Engineer: The target is a VOC family protein from Erysipelothrix: MLENSTKLHHVTLRVKNLEMMTKFYTETIGLTIREQEEKRVMLGTNMDIVELITDDEFILAERDFQGLYHLAIRVPKERDLGQLLFHFRDVNYSIDGAGDHGYSQALYMHDPEGNGIEIYNDRPISDWTIHEDGTIDAYTDPVNIENLIQGINPNDWNGLPSETDLGHVHLQISDITAARKFYLDGLGFDLKTDMGHAIFISKRGYHHDLGINQWLGIMPVLPKNRTGLDKVSFTVGSADVLRFSNEIESMMKKVNDNTYQITDPSSIVLEFIVK

The starting design is a 64-residue minibinder: DVAEIRKELLEEVEKSDSGQFMVLAKDKDDKYPKIYFVEKEDFEDFLENKFDENVVLRLVVIKP

Backbone model:
Amino acid sequence: MLENSTKLHHVTLRVKNLEMMTKFYTETIGLTIREQEEKRVMLGTNMDIVELITDDEFILAERDFQGLYHLAIRVPKERDLGQLLFHFRDVNYSIDGAGDHGYSQALYMHDPEGNGIEIYNDRPISDWTIHEDGTIDAYTDPVNIENLIQGINPNDWNGLPSETDLGHVHLQISDITAARKFYLDGLGFDLKTDMGHAIFISKRGYHHDLGINQWLGIMPVLPKNRTGLDKVSFTVGSADVLRFSNEIESMMKKVNDNTYQITDPSSIVLEFIVK
Amino acid sequence: DVAEIRKELLEEVEKSDSGQFMVLAKDKDDKYPKIYFVEKEDFEDFLENKFDENVVLRLVVIKP
Repeated sequence: MLENSTKLHHVTLRVKNLEMMTKFYTETIGLTIREQEEKRVMLGTNMDIVELITDDEFILAERDFQGLYHLAIRVPKERDLGQLLFHFRDVNYSIDGAGDHGYSQALYMHDPEGNGIEIYNDRPISDWTIHEDGTIDAYTDPVNIENLIQGINPNDWNGLPSETDLGHVHLQISDITAARKFYLDGLGFDLKTDMGHAIFISKRGYHHDLGINQWLGIMPVLPKNRTGLDKVSFTVGSADVLRFSNEIESMMKKVNDNTYQITDPSSIVLEFIVK
Repeated sequence: DVAEIRKELLEEVEKSDSGQFMVLAKDKDDKYPKIYFVEKEDFEDFLENKFDENVVLRLVVIKP
């Protein structure tokens, strides 16, 4: 069963145009290049956040498939969202929207290949509504944009803060029942929010490391030669935390000395890196 | 009333010394409200052409 040492680390996206996508994530989003190879770029801050990989055979995914709903980049301060809004204005980038979820405030957007992006800031945990069973209320209110931009100098943009990390990943799938069995019963994630057609789950008592929804209904599995989510990567403190039922262990594959992978019911790859 | 709301927003914009505004508005089809940066001289066209079915939730003056 997974333990509290399990931490979301980065996502890997298959992309058609590596140069364009790298430019977007660096110049528009404000990440830096941490590692670069001919067919691969790791993007982030002081931490890895988004890996981009490409292959000449990849085909742009131009319809809904099971996979990524959005990746969510966590900034350390509320004012980082305001600074980002002025940067988006300056580069003529239009976001899809903004919402206040109580525990966080978020901006929503898409990259040039259509992957969903959230950029958000957490409120202090004392502001969250946590029930006795450990569940956390999820709702959406309009953001207070005056508060986000208060005292911001638009000329101060210098990329995302160095403490920025990958905060959570939201998956879109077609069989929430299979997902509940795999993630809750199989892997031992804790249920934090249950909206029926969507669940938020975590191992660390966070509001969610993963969101999983069936809002788009029946969708095909994402083919491996199409762009989109390649894998979701976690770190673990020891390989001993990857001990599960015989069924789950038979599905787990060791892919190198410190890295394990398992495929979920929607053909989404989870990776566990022993640190 | 959409027409009355538009009139009130236009009056607020015309009174302001600012050249630019932030608008939080939600289309009926959107999951979340969107954020727009709108120049003062474009504001009437913005309301007229983009927001027949939108609800403006907030108008914020951007100080120079």

How does it sit on the target?

Analyst: All structures and binding changes here are computed predictions, not measurements. The binder lays its three-stranded sheet against the target. Its Met22, Leu24, Ile35, Phe37, Val60 and Ile62 cover a hydrophobic surface that includes target Leu85, Phe86, Ile145 and Ile149. Binder Pro33 makes a backbone hydrogen bond with target Ala98, while binder Gln20, Lys31 and Arg58 hydrogen-bond to target Arg89, Tyr69 and Asn144, respectively.

Engineer: With that as the parent sequence, tell me if p.Ile35Val + p.Arg58Thr compromises binding. Binder Ile35 rests on target Leu85, Ala98 and Ile145, and Arg58 also forms a salt bridge with target Glu146.

Analyst: Yes, predicted binding is severely compromised, and no reliable pose emerges. Shortening both side chains may sacrifice hydrophobic packing and polar contacts together, but their effects can't be separated.

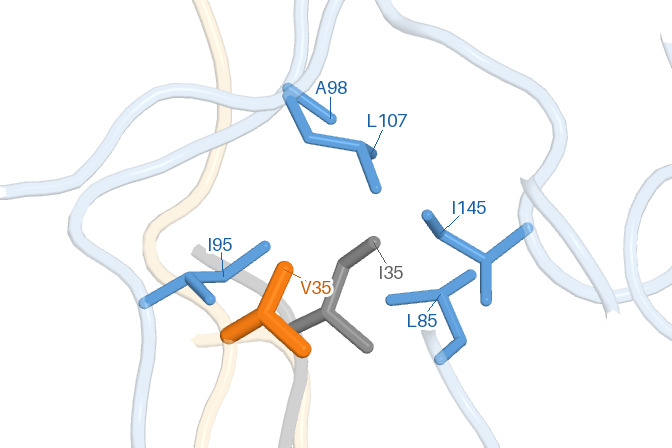
The p.Ile35Val site, with the old side chain gray, the new one orange, and target residues including Leu85, Ala98 and Ile145 blue. Each close-up shows one of several predicted models, with close polar atoms joined by dashes; the discussion ignores those that don't recur across predictions.

Engineer: Binder Tyr32 touches target Gly97, Tyr108 and Thr140, while Phe37 touches target Leu85, Phe86 and Arg89. True or false: p.Tyr32Ala + p.Phe37Val binds less tightly than the parent sequence.

Analyst: True, it is predicted to bind far less tightly and can't be placed with confidence. Removing both aromatic rings probably strips away too much contact surface.

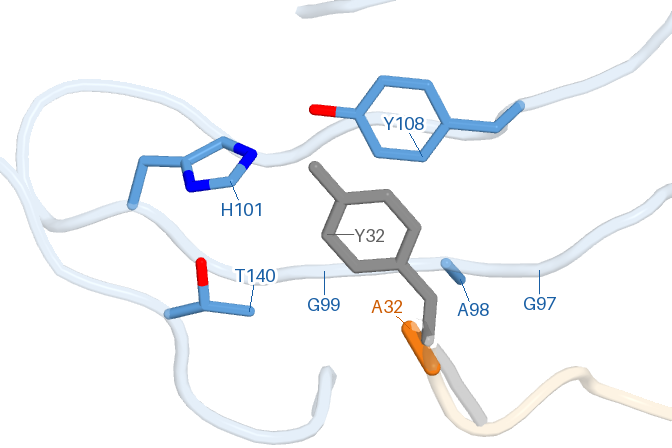
The p.Tyr32Ala site, laid onto the earlier design's pose, with target Gly97, Tyr108 and Thr140.

Engineer: Binder Leu57 leans on target Pro142. How does p.Leu57Ile change affinity?

Analyst: The prediction leaves it about unchanged, so the parent sequence stays. Ile57 has no stable target contact, and binder Arg58 loses its hydrogen bond to target Asn144, suggesting that neither interaction matters much.

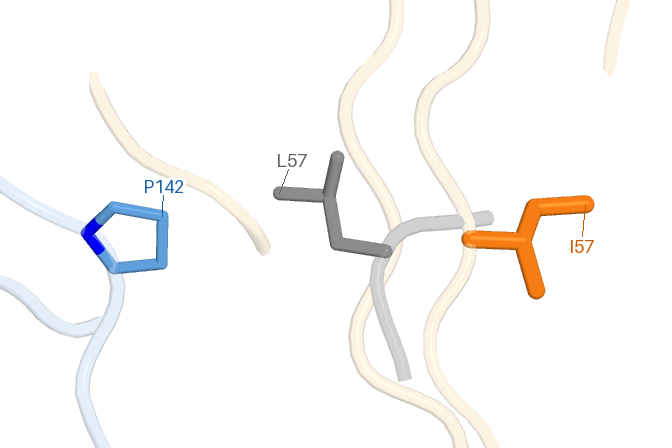
The p.Leu57Ile site beside target Pro142.

Engineer: Binder Lys34 lies against target Asp96. Tell me if p.Lys34Arg compromises binding.

Analyst: Yes, the predicted loss is large. Arginine only grazes target Ile95 and Asp96. Some contacts appear, including a backbone hydrogen bond from binder Ile35 to target Ile95, but binder Met22, Lys31 and Ile35 lose target Ile149, Tyr69 and Leu85, respectively. The charge is conserved, so the bulkier tip may be shifting the fit in this background.

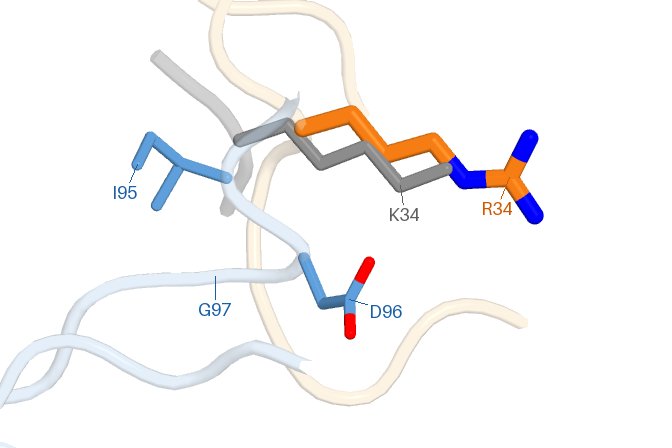
The p.Lys34Arg site with target Ile95, Asp96 and Gly97.

Engineer: Binder Val61, in the third strand, has no lasting target contact. True or false: p.Val61Pro binds less tightly.

Analyst: False; it is predicted to bind more tightly, and this candidate becomes the parent sequence. Proline makes no lasting contact either. Binder Leu24 gains target Val143, and Arg58 loses its hydrogen bond to target Asn144. Proline may restrain the backbone usefully, but the contacts don't clearly explain the gain.

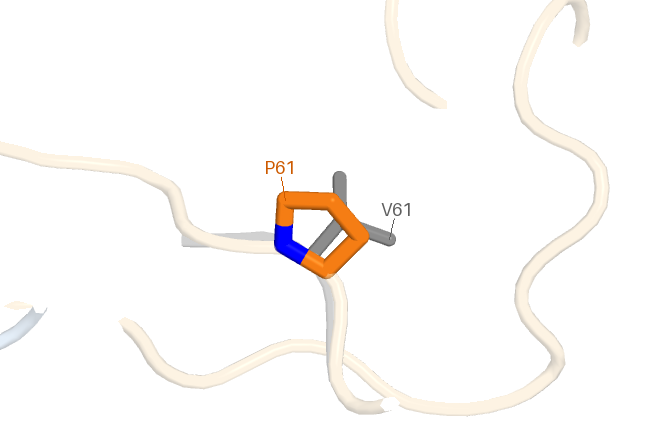
The p.Val61Pro site, with no target residue close enough to draw.

Engineer: Binder Leu24, in the first strand, now touches target Val143 and Ile145. How does p.Leu24Thr change affinity?

Analyst: It sharply lowers predicted affinity. Threonine only brushes target Pro142, Val143 and Ile145, while binder Phe37 loses target Phe86 and binder Arg58 loses target Ile145. A short, polar side chain seems poorly suited to this hydrophobic patch.

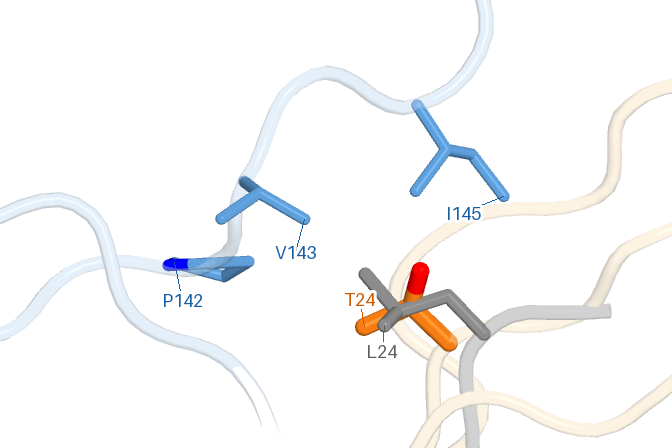
The p.Leu24Thr site with target Pro142, Val143 and Ile145.

Engineer: In the current parent sequence, Tyr32 touches target Gly97, Ala98, Tyr108 and Thr140, and Arg58 rests on target Ile145. Tell me if p.Tyr32Leu + p.Arg58Gln compromises binding.

Analyst: It doesn't; it strengthens predicted binding, and both substitutions join Pro61 in the parent sequence. Leu32 keeps contact with target Gly97 and Tyr108. Gln58 lies against target Ile145 and hydrogen-bonds to the backbone of Val143 and Ile145. Its amide can both donate and accept hydrogen bonds, which plausibly suits exposed backbone, though neither substitution can take the credit alone.

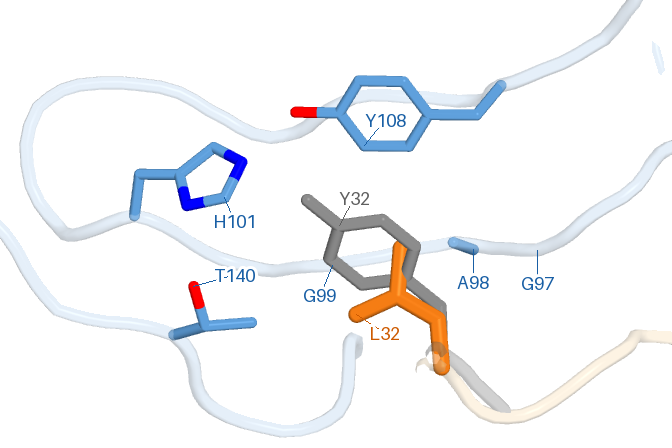
The p.Tyr32Leu site with target Gly97, Ala98, Tyr108 and Thr140.

Engineer: Binder Gln20 hydrogen-bonds to target Arg89, while binder Tyr36 has no stable target contact. True or false: p.Gln20Thr + p.Tyr36Phe binds less tightly.

Analyst: True, modelled binding is far weaker, with no dependable pose. Threonine may be too short to keep the hydrogen bond, but this pair doesn't isolate the cause.

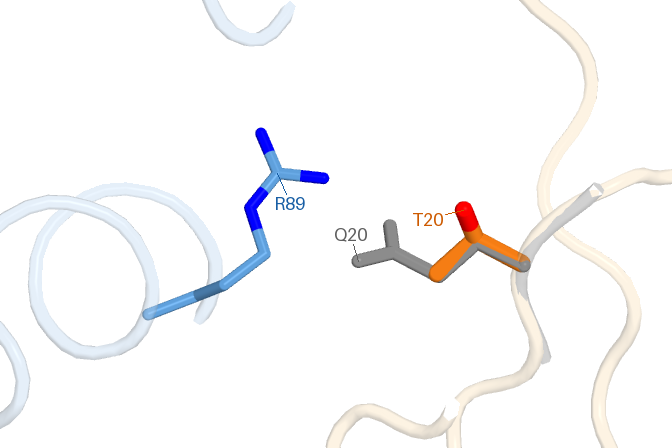
The p.Gln20Thr site, laid onto the earlier design's pose, with target Arg89.

Engineer: Binder Ile62, in the loop after the third strand, sits on target Phe86. How does p.Ile62Met change affinity?

Analyst: It is expected to lower it. Methionine reaches target Phe86 and Arg89, and binder Met22 also gains Phe86. However, binder Phe37 trades target Phe86 for Phe88, and Gln58 stops packing against target Ile145. The longer, flexible side chain may disturb its neighbours' fit.

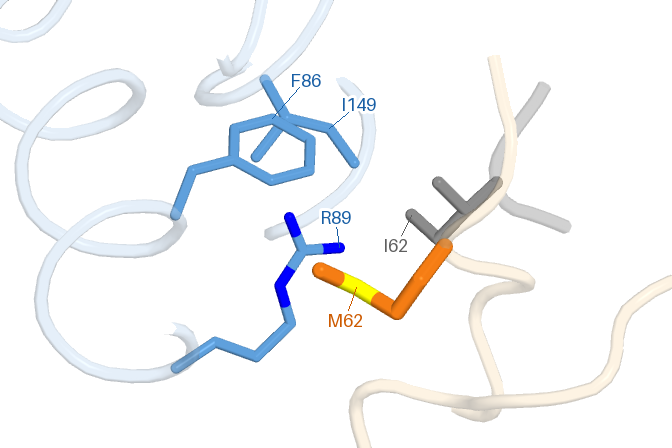
The p.Ile62Met site with target Phe86, Arg89 and Ile149.

Engineer: Tell me if p.Gln20Thr + p.Lys50Asn compromises binding. Binder Gln20 bonds to target Arg89, and Lys50, in the binder's second helix, has no persistent target contact.

Analyst: Yes, predicted binding is compromised. Thr20 scarcely reaches target Arg89, and Asn50 stays off the interface. Packing of binder Phe37 on target Phe86 and of binder Gln58 on target Ile145 also disappears. The lost hydrogen bond is the likelier cause, though unproven.

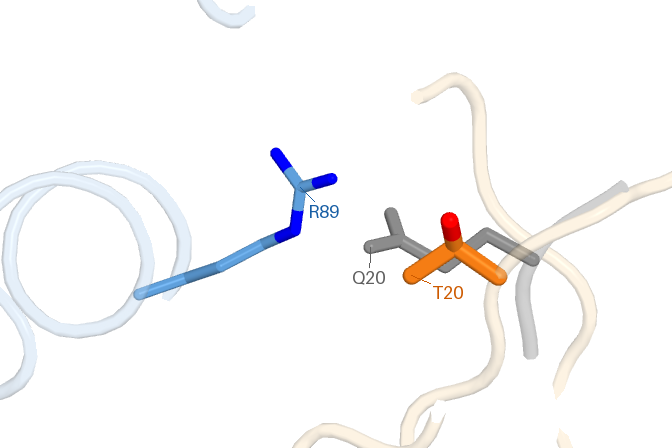
The p.Gln20Thr site beside target Arg89.

Engineer: True or false: p.Tyr36Phe alone, at that second-strand binder position without stable target contact, binds less tightly.

Analyst: False; computed binding is roughly equal, and the parent sequence keeps tyrosine. Phenylalanine doesn't engage the target either, so the hydroxyl seems dispensable. That points toward p.Gln20Thr in their earlier pairing, although it doesn't explain why that loss is so large.

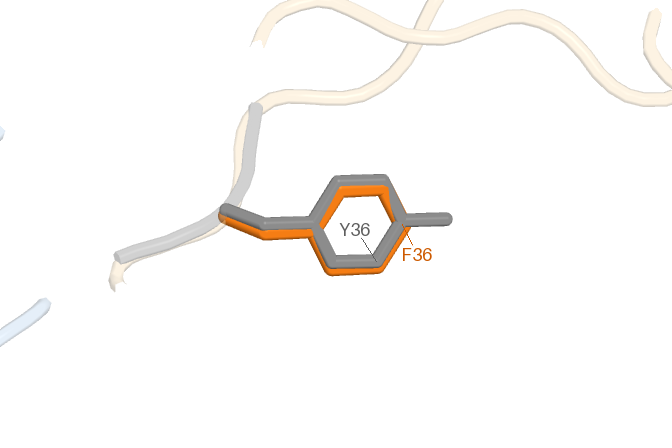
The p.Tyr36Phe site, with no target residue near enough to show.

Engineer: How does p.Gln20Trp change affinity? It replaces the binder's hydrogen-bond partner for target Arg89.

Analyst: Predicted affinity falls steeply. Tryptophan lies against Arg89 without the hydrogen bond. Binder Phe37 moves from target Phe86 to Phe88, and Gln58 shifts its packing from target Ile145 to Asn144. Aromatic rings can pair well with arginine, but here that apparently can't replace the amide.

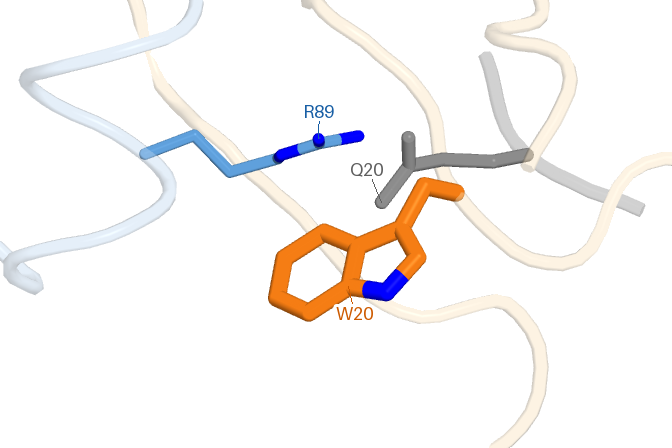
The p.Gln20Trp site beside target Arg89.

Engineer: Binder Lys34 touches target Asp96, and Ile62 touches target Phe86. Tell me if p.Lys34Arg + p.Ile62Met compromises binding.

Analyst: Yes, modelled binding weakens. Arg34 keeps target Asp96, and Met62 touches target Phe86 and Arg89. Binder Phe37 again loses Phe86, and binder Leu24 and Gln58 lose their packing on target Ile145. The drop resembles that of p.Ile62Met alone, so arginine's cost may depend on the surrounding sequence.

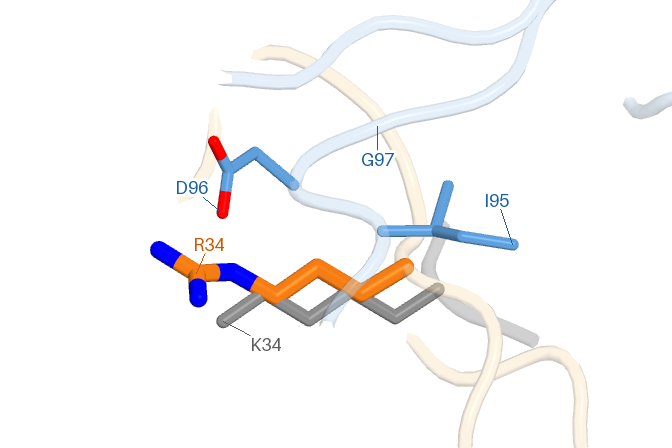
The p.Lys34Arg site alongside target Ile95, Asp96 and Gly97.

Engineer: True or false: p.Gln20Thr + p.Ile62Met, replacing the binder's partners for target Arg89 and Phe86, binds less tightly.

Analyst: True, far less tightly in the prediction. Thr20 touches target Arg89 without hydrogen-bonding, and Met62 touches target Phe86 and Arg89. Binder Ile35 loses target Leu85, and Phe37 loses target Phe86. The substitutions may compound each other, since both meet the same target helix.

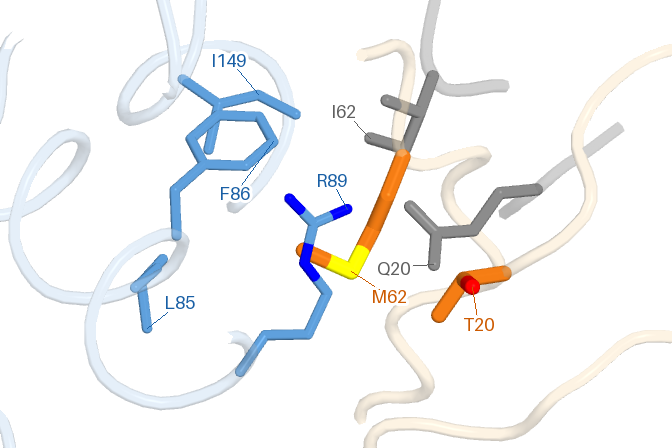
The p.Gln20Thr + p.Ile62Met sites with target Leu85, Phe86, Arg89 and Ile149.

Engineer: Binder Phe37 covers target Leu85, Phe86 and Arg89. How does p.Phe37Lys change affinity?

Analyst: It greatly lowers computed affinity. Lysine retains only target Arg89. It probably leaves the hydrophobic patch poorly covered while bringing like charges together. This fits the earlier loss with valine here, although that candidate also carries another substitution.

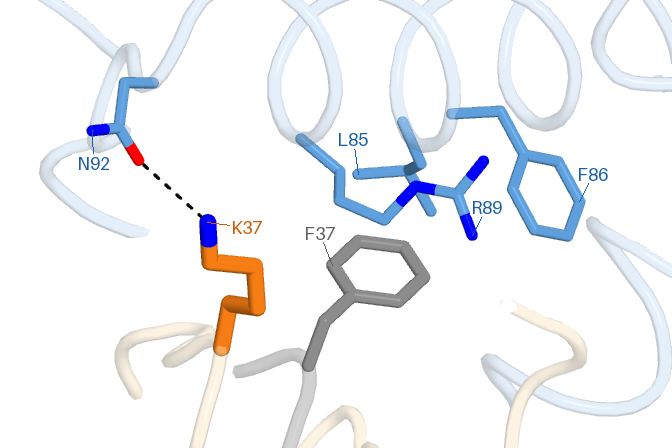
The p.Phe37Lys site with target Leu85, Phe86, Arg89 and Asn92.

Engineer: Binder Ile62 rests on target Phe86, while the binder's terminal Pro64 has no stable target contact. Tell me if p.Ile62Met + p.Pro64Asn compromises binding.

Analyst: Yes, binding is expected to weaken. Asn64 finds no lasting partner, Met62 touches target Phe86 and Arg89, and binder Phe37 loses both target Leu85 and Phe86. Methionine is the likely cause, since every candidate carrying Met62 separates Phe37 from target Phe86.

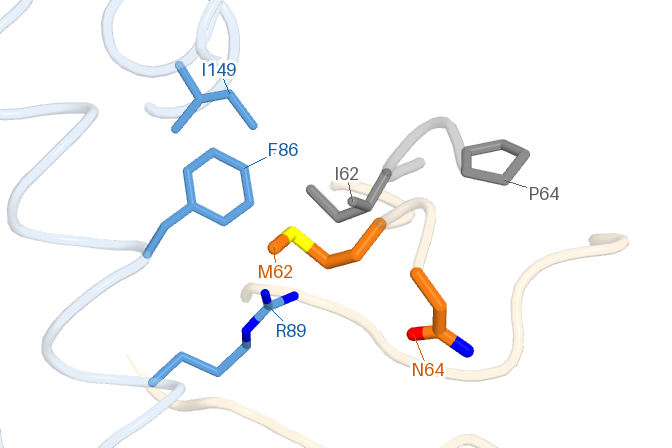
The p.Ile62Met + p.Pro64Asn sites with target Phe86, Arg89 and Ile149.

Engineer: True or false: p.Gln20Phe, at the binder residue that hydrogen-bonds to target Arg89, binds less tightly.

Analyst: True, it is predicted to bind less tightly. The ring rests on Arg89 but can't supply that bond. Binder Phe37 exchanges target Phe86 for Phe88 and Ile95, and binder Leu24 and Gln58 lose packing on target Ile145. Glutamine seems to combine reach and polarity as threonine, tryptophan and phenylalanine do not.

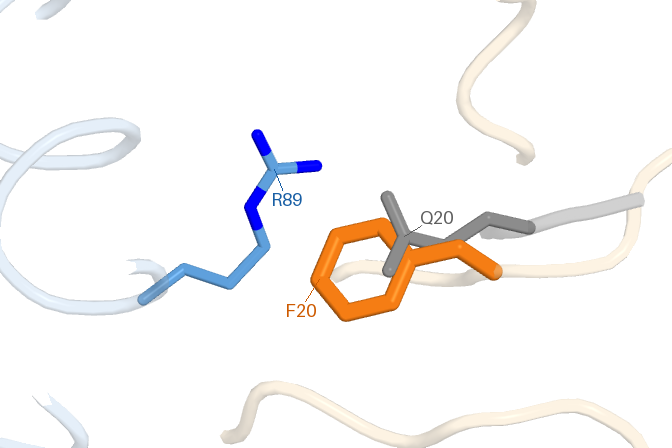
The p.Gln20Phe site beside target Arg89.

Engineer: Which design comes out best overall?

Analyst: The one carrying p.Tyr32Leu + p.Arg58Gln + p.Val61Pro. Its modelled interface is confident, and it is predicted to bind far better than the starting design: DVAEIRKELLEEVEKSDSGQFMVLAKDKDDKLPKIYFVEKEDFEDFLENKFDENVVLQLVPIKP

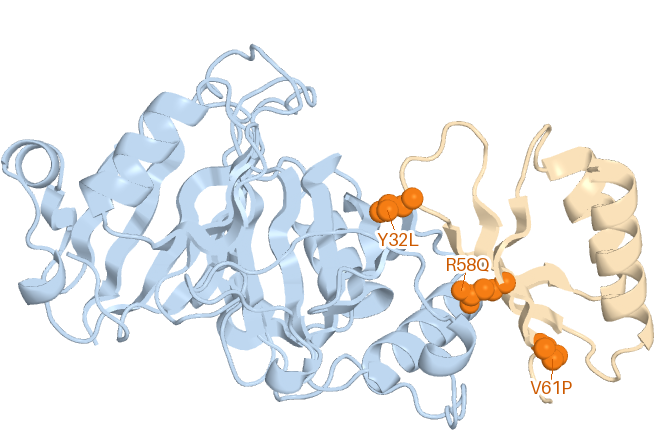
The whole final complex, with the target pale blue, the binder pale orange, and side chains that differ from the start as orange spheres.

Engineer: What does this target want from a binder?

Analyst: The predictions favor a hydrophobic sheet face over target Leu85, Phe86, Ile145 and Ile149. On the binder, the clearest preferences are aromatic Phe37 and branched, nonpolar Leu24 and Ile62. Binder Met22, Ile35 and Val60 complete that face, and Pro33 bonds to the backbone of target Ala98, though none of these is varied alone.

Around that face, they favor binder Gln20 for its hydrogen bond to target Arg89, and Lys34 beside target Asp96. They also favor binder Leu32 together with Gln58, whose amide suits the backbone of target Val143 and Ile145, and binder Pro61, which appears to act indirectly. Binder positions 36 and 57 tolerate the conservative substitutions tried.

They argue against a short polar residue at binder position 24, lysine at 37, arginine at 34, methionine at 62, and threonine or an aromatic ring at 20. New contacts alone are a poor guide: whatever else a candidate gains, predicted binding falls whenever binder Phe37 loses target Phe86.